# Reviewing a minibinder for a DPANN oxidized purine nucleoside triphosphate hydrolase

## The starting design and how it sits

The target is an oxidized purine nucleoside triphosphate hydrolase from the DPANN group, an enzyme type that breaks down oxidized nucleotides. The structures and the verdicts on binding below are all computed; no experiment stands behind them.

Target sequence: MDRPTKQATLCVICNEDEILLAMKKRGFGVGKYNGFGGKVNPGETIEEAVVRELEEESGLCAKVEDVQKVAELDFYFPYKPEWDQTVHVYLVRKYSGVPHETDEMAFEWFTRDTIPYDRMWDDDKYWLPLVLAGKKVEATFIFKEVQGESRVDYKDIKLKE

The binder is a 69-residue minibinder.

Starting design: NDSPEEVEKARQIMLAFTKEIAKVAGPLFKAAYESAVKWIKKAKSVDEIIKLASEFLSDVLDPPYFGQV

Backbone model:
Amino acid sequence: MDRPTKQATLCVICNEDEILLAMKKRGFGVGKYNGFGGKVNPGETIEEAVVRELEEESGLCAKVEDVQKVAELDFYFPYKPEWDQTVHVYLVRKYSGVPHETDEMAFEWFTRDTIPYDRMWDDDKYWLPLVLAGKKVEATFIFKEVQGESRVDYKDIKLKE
Amino acid sequence: NDSPEEVEKARQIMLAFTKEIAKVAGPLFKAAYESAVKWIKKAKSVDEIIKLASEFLSDVLDPPYFGQV
């Protein structure tokens, strides 16, 4: 099975005991909490896209050298194959600025025990706890559509280093 | 500056446009559609109304996928 050609980024802002997630107030994924990220533009590195998307979505600034790669996720959508993508996941502990709620986005800090997995995309509960525990993850997720929602149908999760 | 009549005309045109896009987009976009309708109904300028409808279309054509799906 060929790996997806679309490349996307995701970063999670961390402090000692908490992570920062954003909740979309409108658009695709409205009402779900997520990290920060997006598609990688032509001519930029993956780390450059991480930092750019973080600032665009939250106003937070981080340096390329301060982002830590923790996972690489291959997503497949048999019901919507144009969505197939590889997501490069980073933790960011060193940053500046404070996020401000807008009409598009709200922000909330969660402890590990309060992460709202039931209001996040279905894959997050399988990999996010591992990276927060200090593991490096490579995974494949195949989704199915159930009543307008995408749910994990198959997963293969490998720990690295 | 937009007159009240211009704003209301734009609102009705963009609500109809958004509804037609939602019919083609299907159930994966139902929540996004309902949210777009809510915001378009609250909008107070022609530019804001058009922006909201255009954002919905853009999401249908090329949705964001970073840890979402």

In the starting model, three parts of the binder meet the target. The loop before helix 2 places L28 against the target's Y79, W83, E145 and G148, and F29 against its F28 and W83. Helices 2 and 3 lie by the target's R26: S35 hydrogen-bonds through its side chain to the backbone of K25, E55 forms a salt bridge with R26, and D59 hydrogen-bonds through its side chain to the backbone of F28. The C-terminal tail follows, with Y65 against K39 and Q85, while F66, G67 and Q68 make only light contact.

## The C-terminal tail, Y65 to Q68

The first mutant, K41R+Y65N, pairs a swap on helix 2 with one in the tail. The calculation places it level with the starting design, which stays the best design so far. Residue 41 has no steady target contact as lysine or arginine. At 65, asparagine gives up the target's K39, keeps Q85 and gains A8. This exchange may roughly balance.

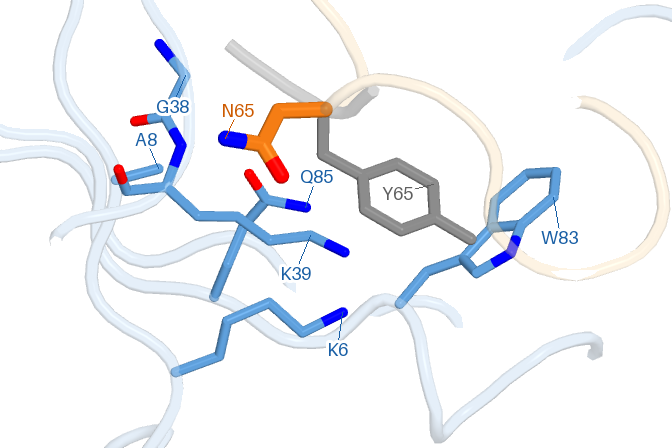
Y65N in close-up, with the old side chain gray, the new one orange and target residues such as A8, K39 and Q85 blue. Here and below, any dashes link polar atoms that lie close in one sampled model; the description keeps to bonds found in a majority of the models.

P27K+G67S changes the loop before helix 2 and the tail. It neither outperforms nor underperforms in silico, so it is not carried forward. P27 lightly met the target's E145 and G148; K27 lightly meets Q147 and G148. G67 only grazed L10, N34 and W121, whereas S67 rests on W121 and hydrogen-bonds to it through its backbone. The contacts don't show why this brings no predicted gain.

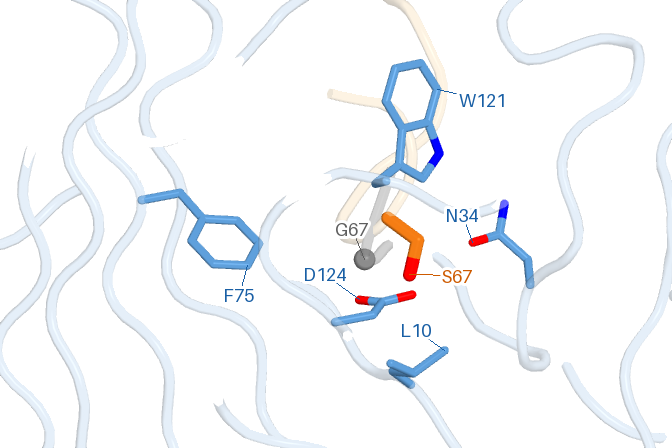
G67S in close-up, near the target's L10, N34, F75, W121 and D124.

F66M is a single swap in the tail. Its predicted standing is unchanged, and the best design so far remains the starting one. F66 had little more than a light touch on the target's Q85. M66 reaches F75, F77, W121 and F143, and its backbone hydrogen-bonds to Q85. That looks richer, yet the calculation doesn't reward it, and the contacts don't explain why.

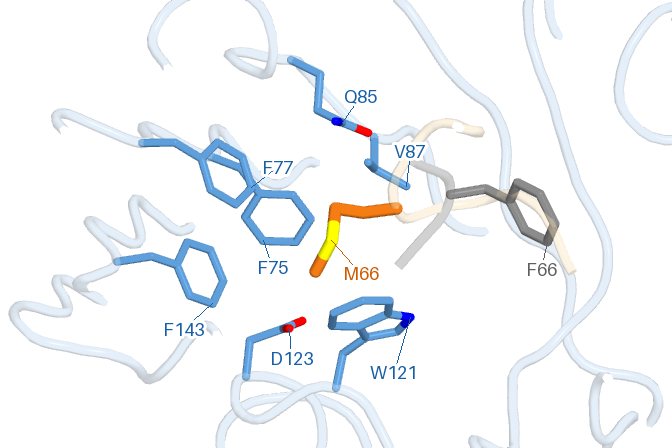
F66M in close-up, near the target's F75, F77, Q85, W121 and F143.

Q68A trims a tail side chain to a methyl group. The result is a tie in silico, and the swap is not kept. Q68 only brushed the target's K24, N34 and W121; A68 sits against G37. The longer polar side chain was probably contributing little here.

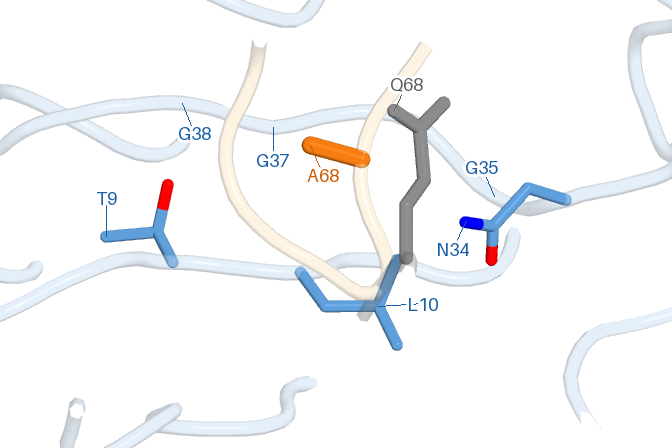
Q68A in close-up, the old binder laid onto the new pose, near the target's N34, G35, G37 and G38.

## L28, S35 and D59

L28K+S35T alters the loop before helix 2 and the helix itself. It is strongly disfavored by the calculation and is dropped. L28 had rested on the target's Y79, W83, E145 and G148, while S35 held the backbone of K25 and lay against R26 and V30. The model gives no dependable placement for either new side chain. A charged lysine may suit the largely nonpolar contact at 28 poorly, but the pair can't be separated.

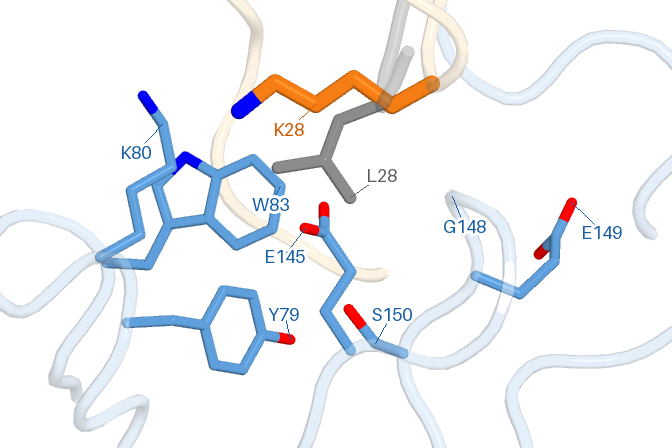
L28K in close-up, near the target's Y79, K80, W83, E145 and G148.

S35E+Y65R puts a charged side chain on helix 2 and another in the tail. The mutant is expected to reduce affinity, so the best design so far stands. E35 keeps only V30, without the hydrogen bond to the backbone of the target's K25 or the contact with R26. R65 sits against G38 in place of K39 and Q85. The lost hydrogen bond may matter, though either swap could be responsible.

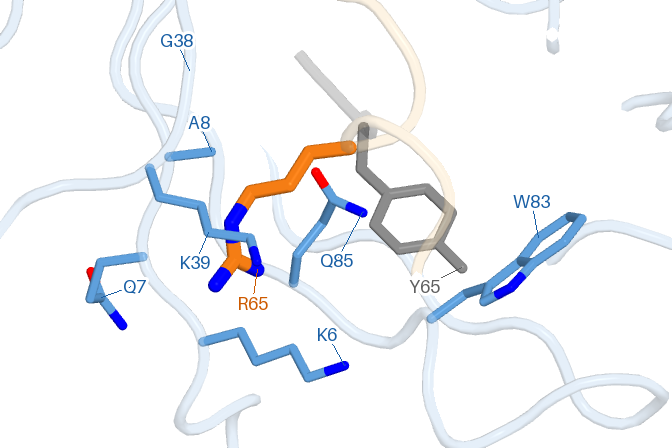
Y65R in close-up, near the target's A8, G38, K39, W83 and Q85.

D59L replaces an acid on helix 3 with a nonpolar side chain of similar size. It underperforms in silico by a wide margin and is discarded. D59 had hydrogen-bonded through its side chain to the backbone of the target's F28 while resting against that residue. Leucine's side chain cannot form such a bond, which probably accounts for much of the loss. The model places L59 too uncertainly to list its contacts.

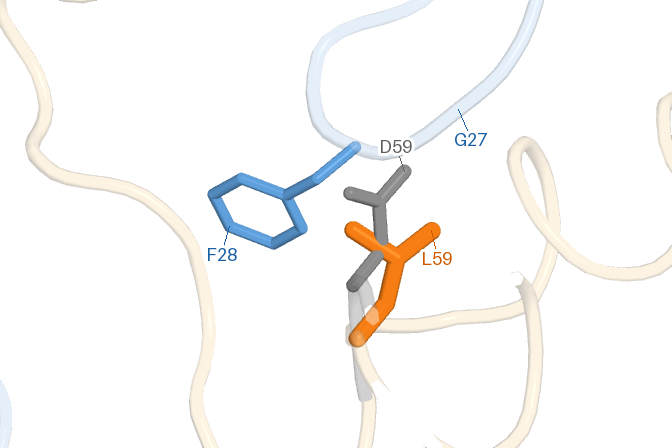
D59L in close-up, near the target's G27 and F28.

## The tail again, with A31 on helix 2

A31G+G67E joins a helix 2 swap to one in the tail. The calculation disfavors it, and neither swap is retained. Residue 31 touches the target's V30 lightly both before and after. E67 gains contact with F75 and W121 but brings its negative charge close to D123 and D124. That repulsion is a plausible cost, although A31G is not ruled out.

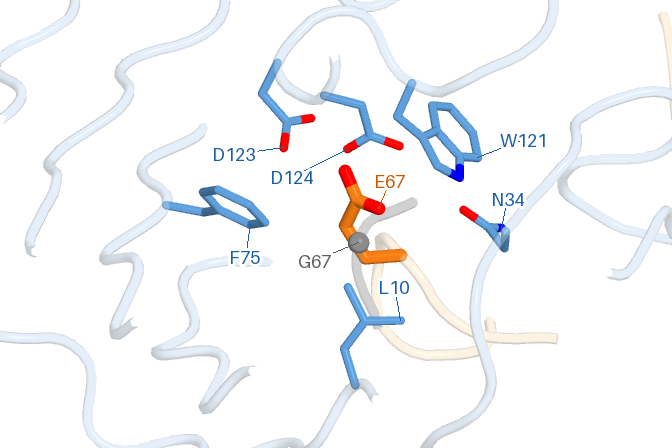
G67E in close-up, near the target's F75, W121, D123 and D124.

F66A+Q68E shrinks one tail side chain and charges another. Predicted affinity holds steady, and the starting design remains the reference. A66 rests on the target's F75, with backbone hydrogen bonds to N34 and Q85. E68 pairs backbone to backbone with G37 and lies against G38. Elsewhere, S35 loses its bond to the backbone of K25, so gains and losses may offset each other.

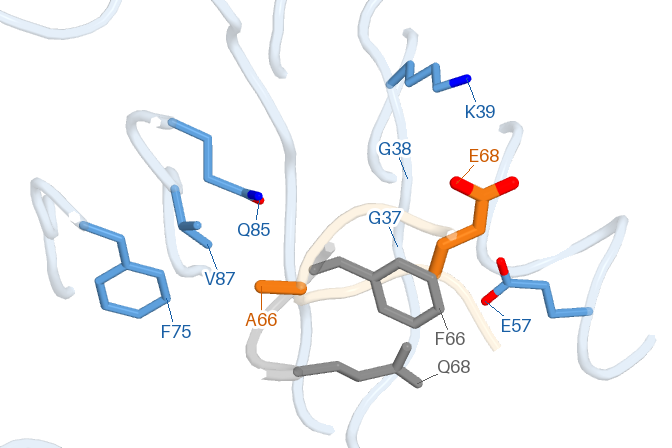
F66A and Q68E in close-up, near the target's G37, G38, F75 and Q85.

## The loop before helix 2, and helix 3

F29Y+S58N adds a hydroxyl to the loop's aromatic ring and changes a helix 3 residue. The mutant is expected to enhance affinity and becomes the best design so far. Yet Y29 meets the same target residues as F29 did, F28 and W83, and residue 58 has no steady contact either way. Small gains appear elsewhere, including L28 against K80 and F66 against Q85. The local contacts don't explain the improvement, and credit stays with the pair.

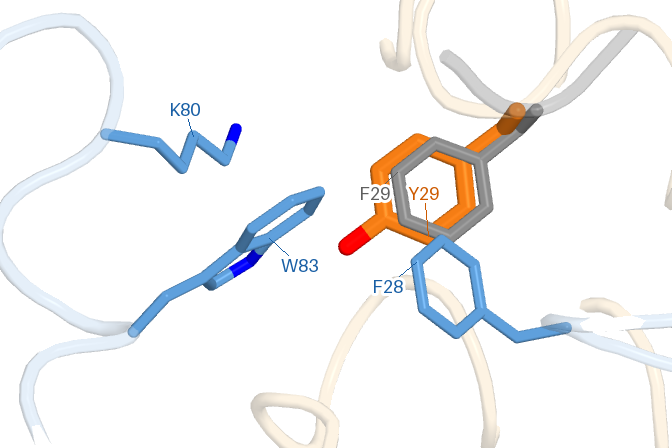
F29Y in close-up, near the target's F28, K80 and W83.

L28Q+L52Q, built on that design, makes two leucines polar, one in the loop and one on helix 3. It underperforms in silico and is set aside. Q28 keeps the target's Y79, K80, W83 and E145 but loses G148. Q52 trades its nonpolar contact with R26 for a hydrogen bond to it, while E55 loses its salt bridge with the same arginine. Competition for R26 may contribute, but the two swaps are not isolated.

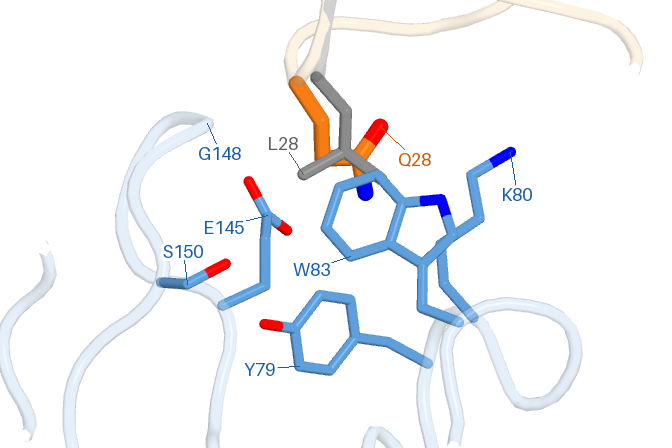
L28Q in close-up, near the target's Y79, K80, W83, E145 and G148.

## Helix 1, the tail end and the R26 patch

T18I+Q68A combines a helix 1 swap with the tail trim seen earlier. It outperforms the best design so far and replaces it. Residue 18 has no steady target contact before or after. Q68 had rested on the target's G37 and G38; A68 instead hydrogen-bonds to N34 through its backbone. Q68A alone made no difference on the starting design, so T18I, the changed background or the combination could lie behind this gain.

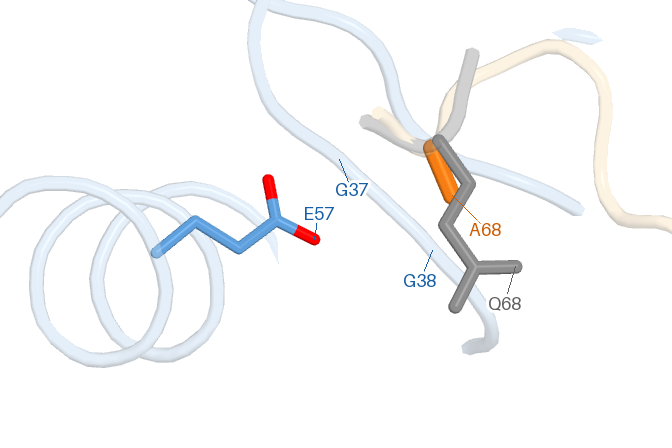
Q68A in close-up, near the target's G37, G38 and E57.

E55D shortens an acidic side chain on helix 3 while keeping its charge. This is expected to reduce affinity, and E55 stays. The glutamate had formed a salt bridge with the target's R26 despite sitting near the like-charged E104. D55 makes no steady contact at all. The shorter side chain probably falls short of R26.

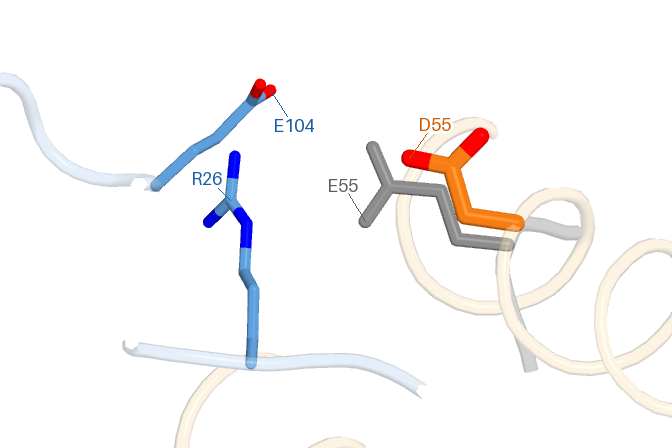
E55D in close-up, near the target's R26 and E104.

A36M lengthens a nonpolar side chain on helix 2. The calculation favors it, and the mutant becomes the best design so far. A36 had no steady target contact, whereas M36 lies against R26 and G27. The added nonpolar surface is a likely reason. Nearby, S35 now hydrogen-bonds through its side chain to the backbone of G27, and A32 meets F28.

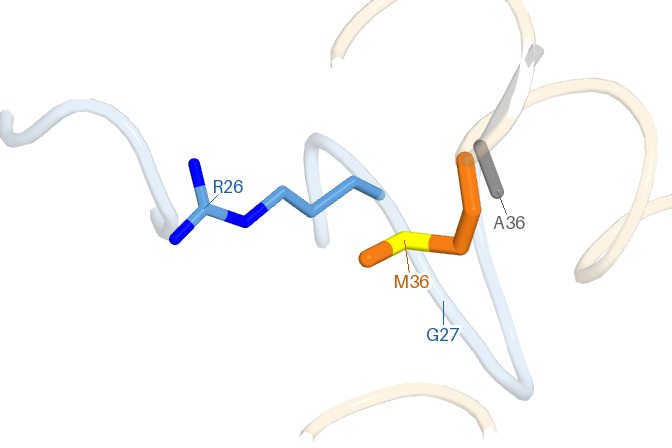
A36M in close-up, near the target's R26 and G27.

## F66 and its neighbors, K41 and L28

F66P puts proline in the tail. It is disfavored by the calculation, so F66 stays. In the current best, F66 had settled among the target's F28, F75, F77, W83, Q85 and W121, with a backbone hydrogen bond to Q85. P66 keeps only F77 and W121. A smaller, non-aromatic side chain probably fills this pocket less well, even though D62 gains a salt bridge with K39.

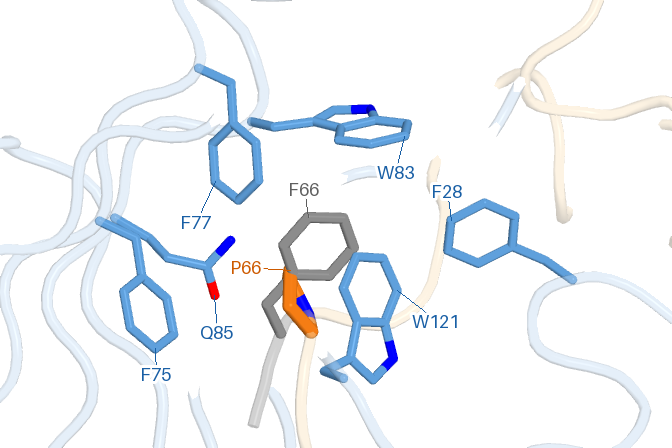
F66P in close-up, near the target's F28, F75, F77, W83, Q85 and W121.

K41R, now tested alone, exchanges one positive side chain for another on helix 2. Predicted affinity does not move, and the swap is not adopted. Neither version has a steady target contact, which fits the flat result.

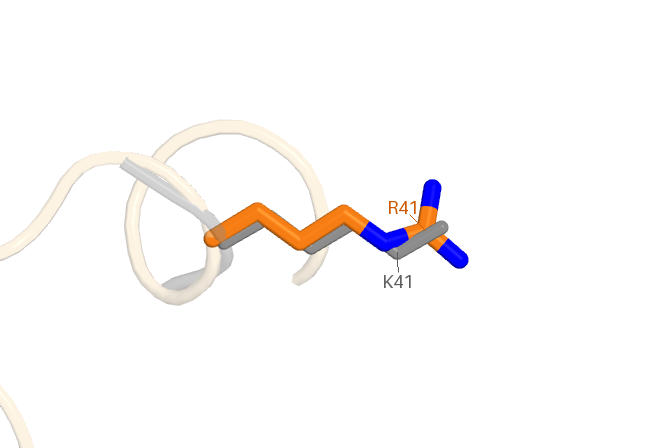
K41R in close-up, with no target residue close enough to be drawn.

L28F+G67L enlarges one side chain in the loop and one in the tail. The pair is expected to reduce affinity and goes no further. The binder's F28 keeps the target's Y79, W83, E145 and G148, gains E149 and loses K80. L67 gains firm contact with L10, F75, V87 and W121. Meanwhile, F66 and A32 both lose the target's F28. The extra bulk may disturb its neighbors, but the contacts don't settle which swap is at fault.

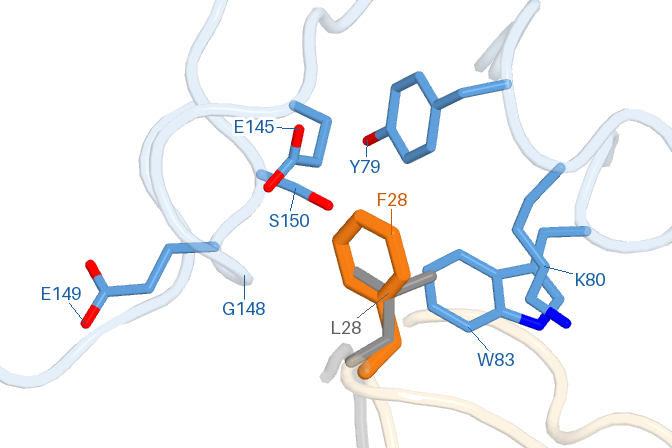
L28F in close-up, near the target's Y79, K80, W83, E145 and E149.

F66W enlarges the aromatic side chain in the tail. It outperforms in silico and becomes the best design so far. W66 keeps the target's F28, F75, F77, W83 and W121, adds F143 and S150, and retains the backbone hydrogen bond to Q85. It also hydrogen-bonds to D123. A larger aromatic side chain that can also form a hydrogen bond plausibly suits this mostly aromatic pocket with an acid nearby.

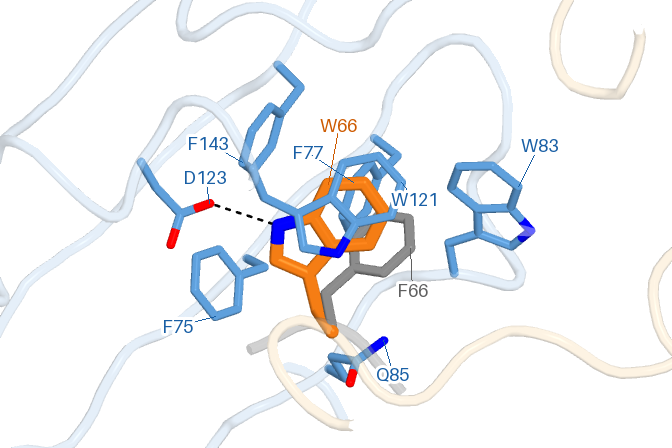
F66W in close-up, near the target's F75, F77, W83, W121, D123 and F143.

## Charge beside R26 and K39

L52K+Y65E places a positive charge on helix 3 and a negative one in the tail. The calculation disfavors it heavily, and neither swap is kept. K52 still lies against the target's R26, now with like charges close together. E65 forms a salt bridge with K39 and keeps A8 and G38, but loses K6. Repulsion at R26 may outweigh the new salt bridge, though the pair leaves this open.

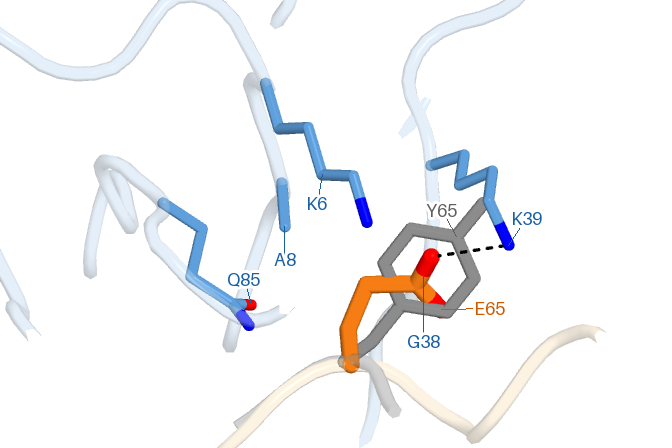
Y65E in close-up, near the target's K6, A8, G38, K39 and Q85.

## The design that stands

The overall best is the F66W mutant, which also carries F29Y, S58N, T18I, Q68A and A36M. Its predicted interface is confident, and the calculation favors it over the starting design by a large margin.

Final design: NDSPEEVEKARQIMLAFIKEIAKVAGPLYKAAYESMVKWIKKAKSVDEIIKLASEFLNDVLDPPYWGAV

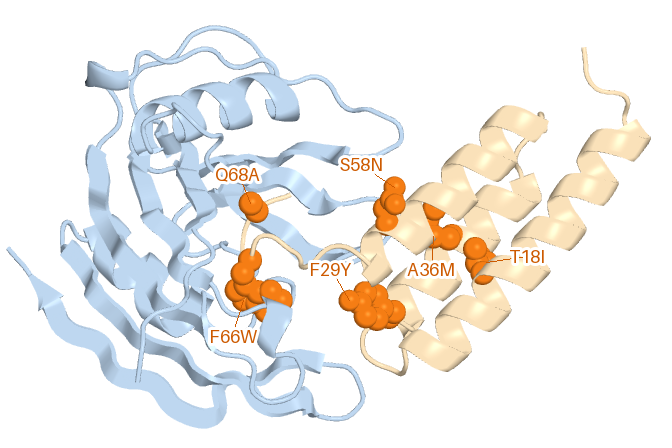
The whole final complex, target pale blue and binder pale orange, with the side chains that differ from the starting design as orange spheres.

## What this target wants from a binder

The predictions favor a large aromatic side chain at 66, in the pocket lined by the target's F28, F75, F77, W83, W121 and F143. Tryptophan does best there, and proline is a poor fit. Methionine, and alanine paired with Q68E, cost nothing on the starting design, but F66 made only light contact at that stage.

Around the target's R26, reach and charge both count. E55 should stay glutamate, since aspartate loses the salt bridge. Methionine at 36 adds useful nonpolar cover. L52 is best left nonpolar: glutamine and lysine both appear in disfavored mutants, though each came with a second swap. D59 has the clearest polar role, a side-chain hydrogen bond to the backbone of the target's F28, and leucine there is very costly in the model.

L28 and S35 also look worth keeping. Lysine, glutamine and phenylalanine at 28, and threonine and glutamate at 35, all occur in weaker predicted mutants, but always in pairs. At 65, tyrosine is the safer choice: asparagine is tolerated, while arginine and glutamate appear only in disfavored pairs. G67 accepts serine, but avoid glutamate near the target's D123 and D124, and treat bulky leucine with caution.

Some positions leave more freedom. Alanine at 68 is acceptable, and arginine at 41 changes nothing. F29Y, S58N and T18I belong to favored combinations, but their separate contributions remain unknown; testing each alone would be a sensible next step.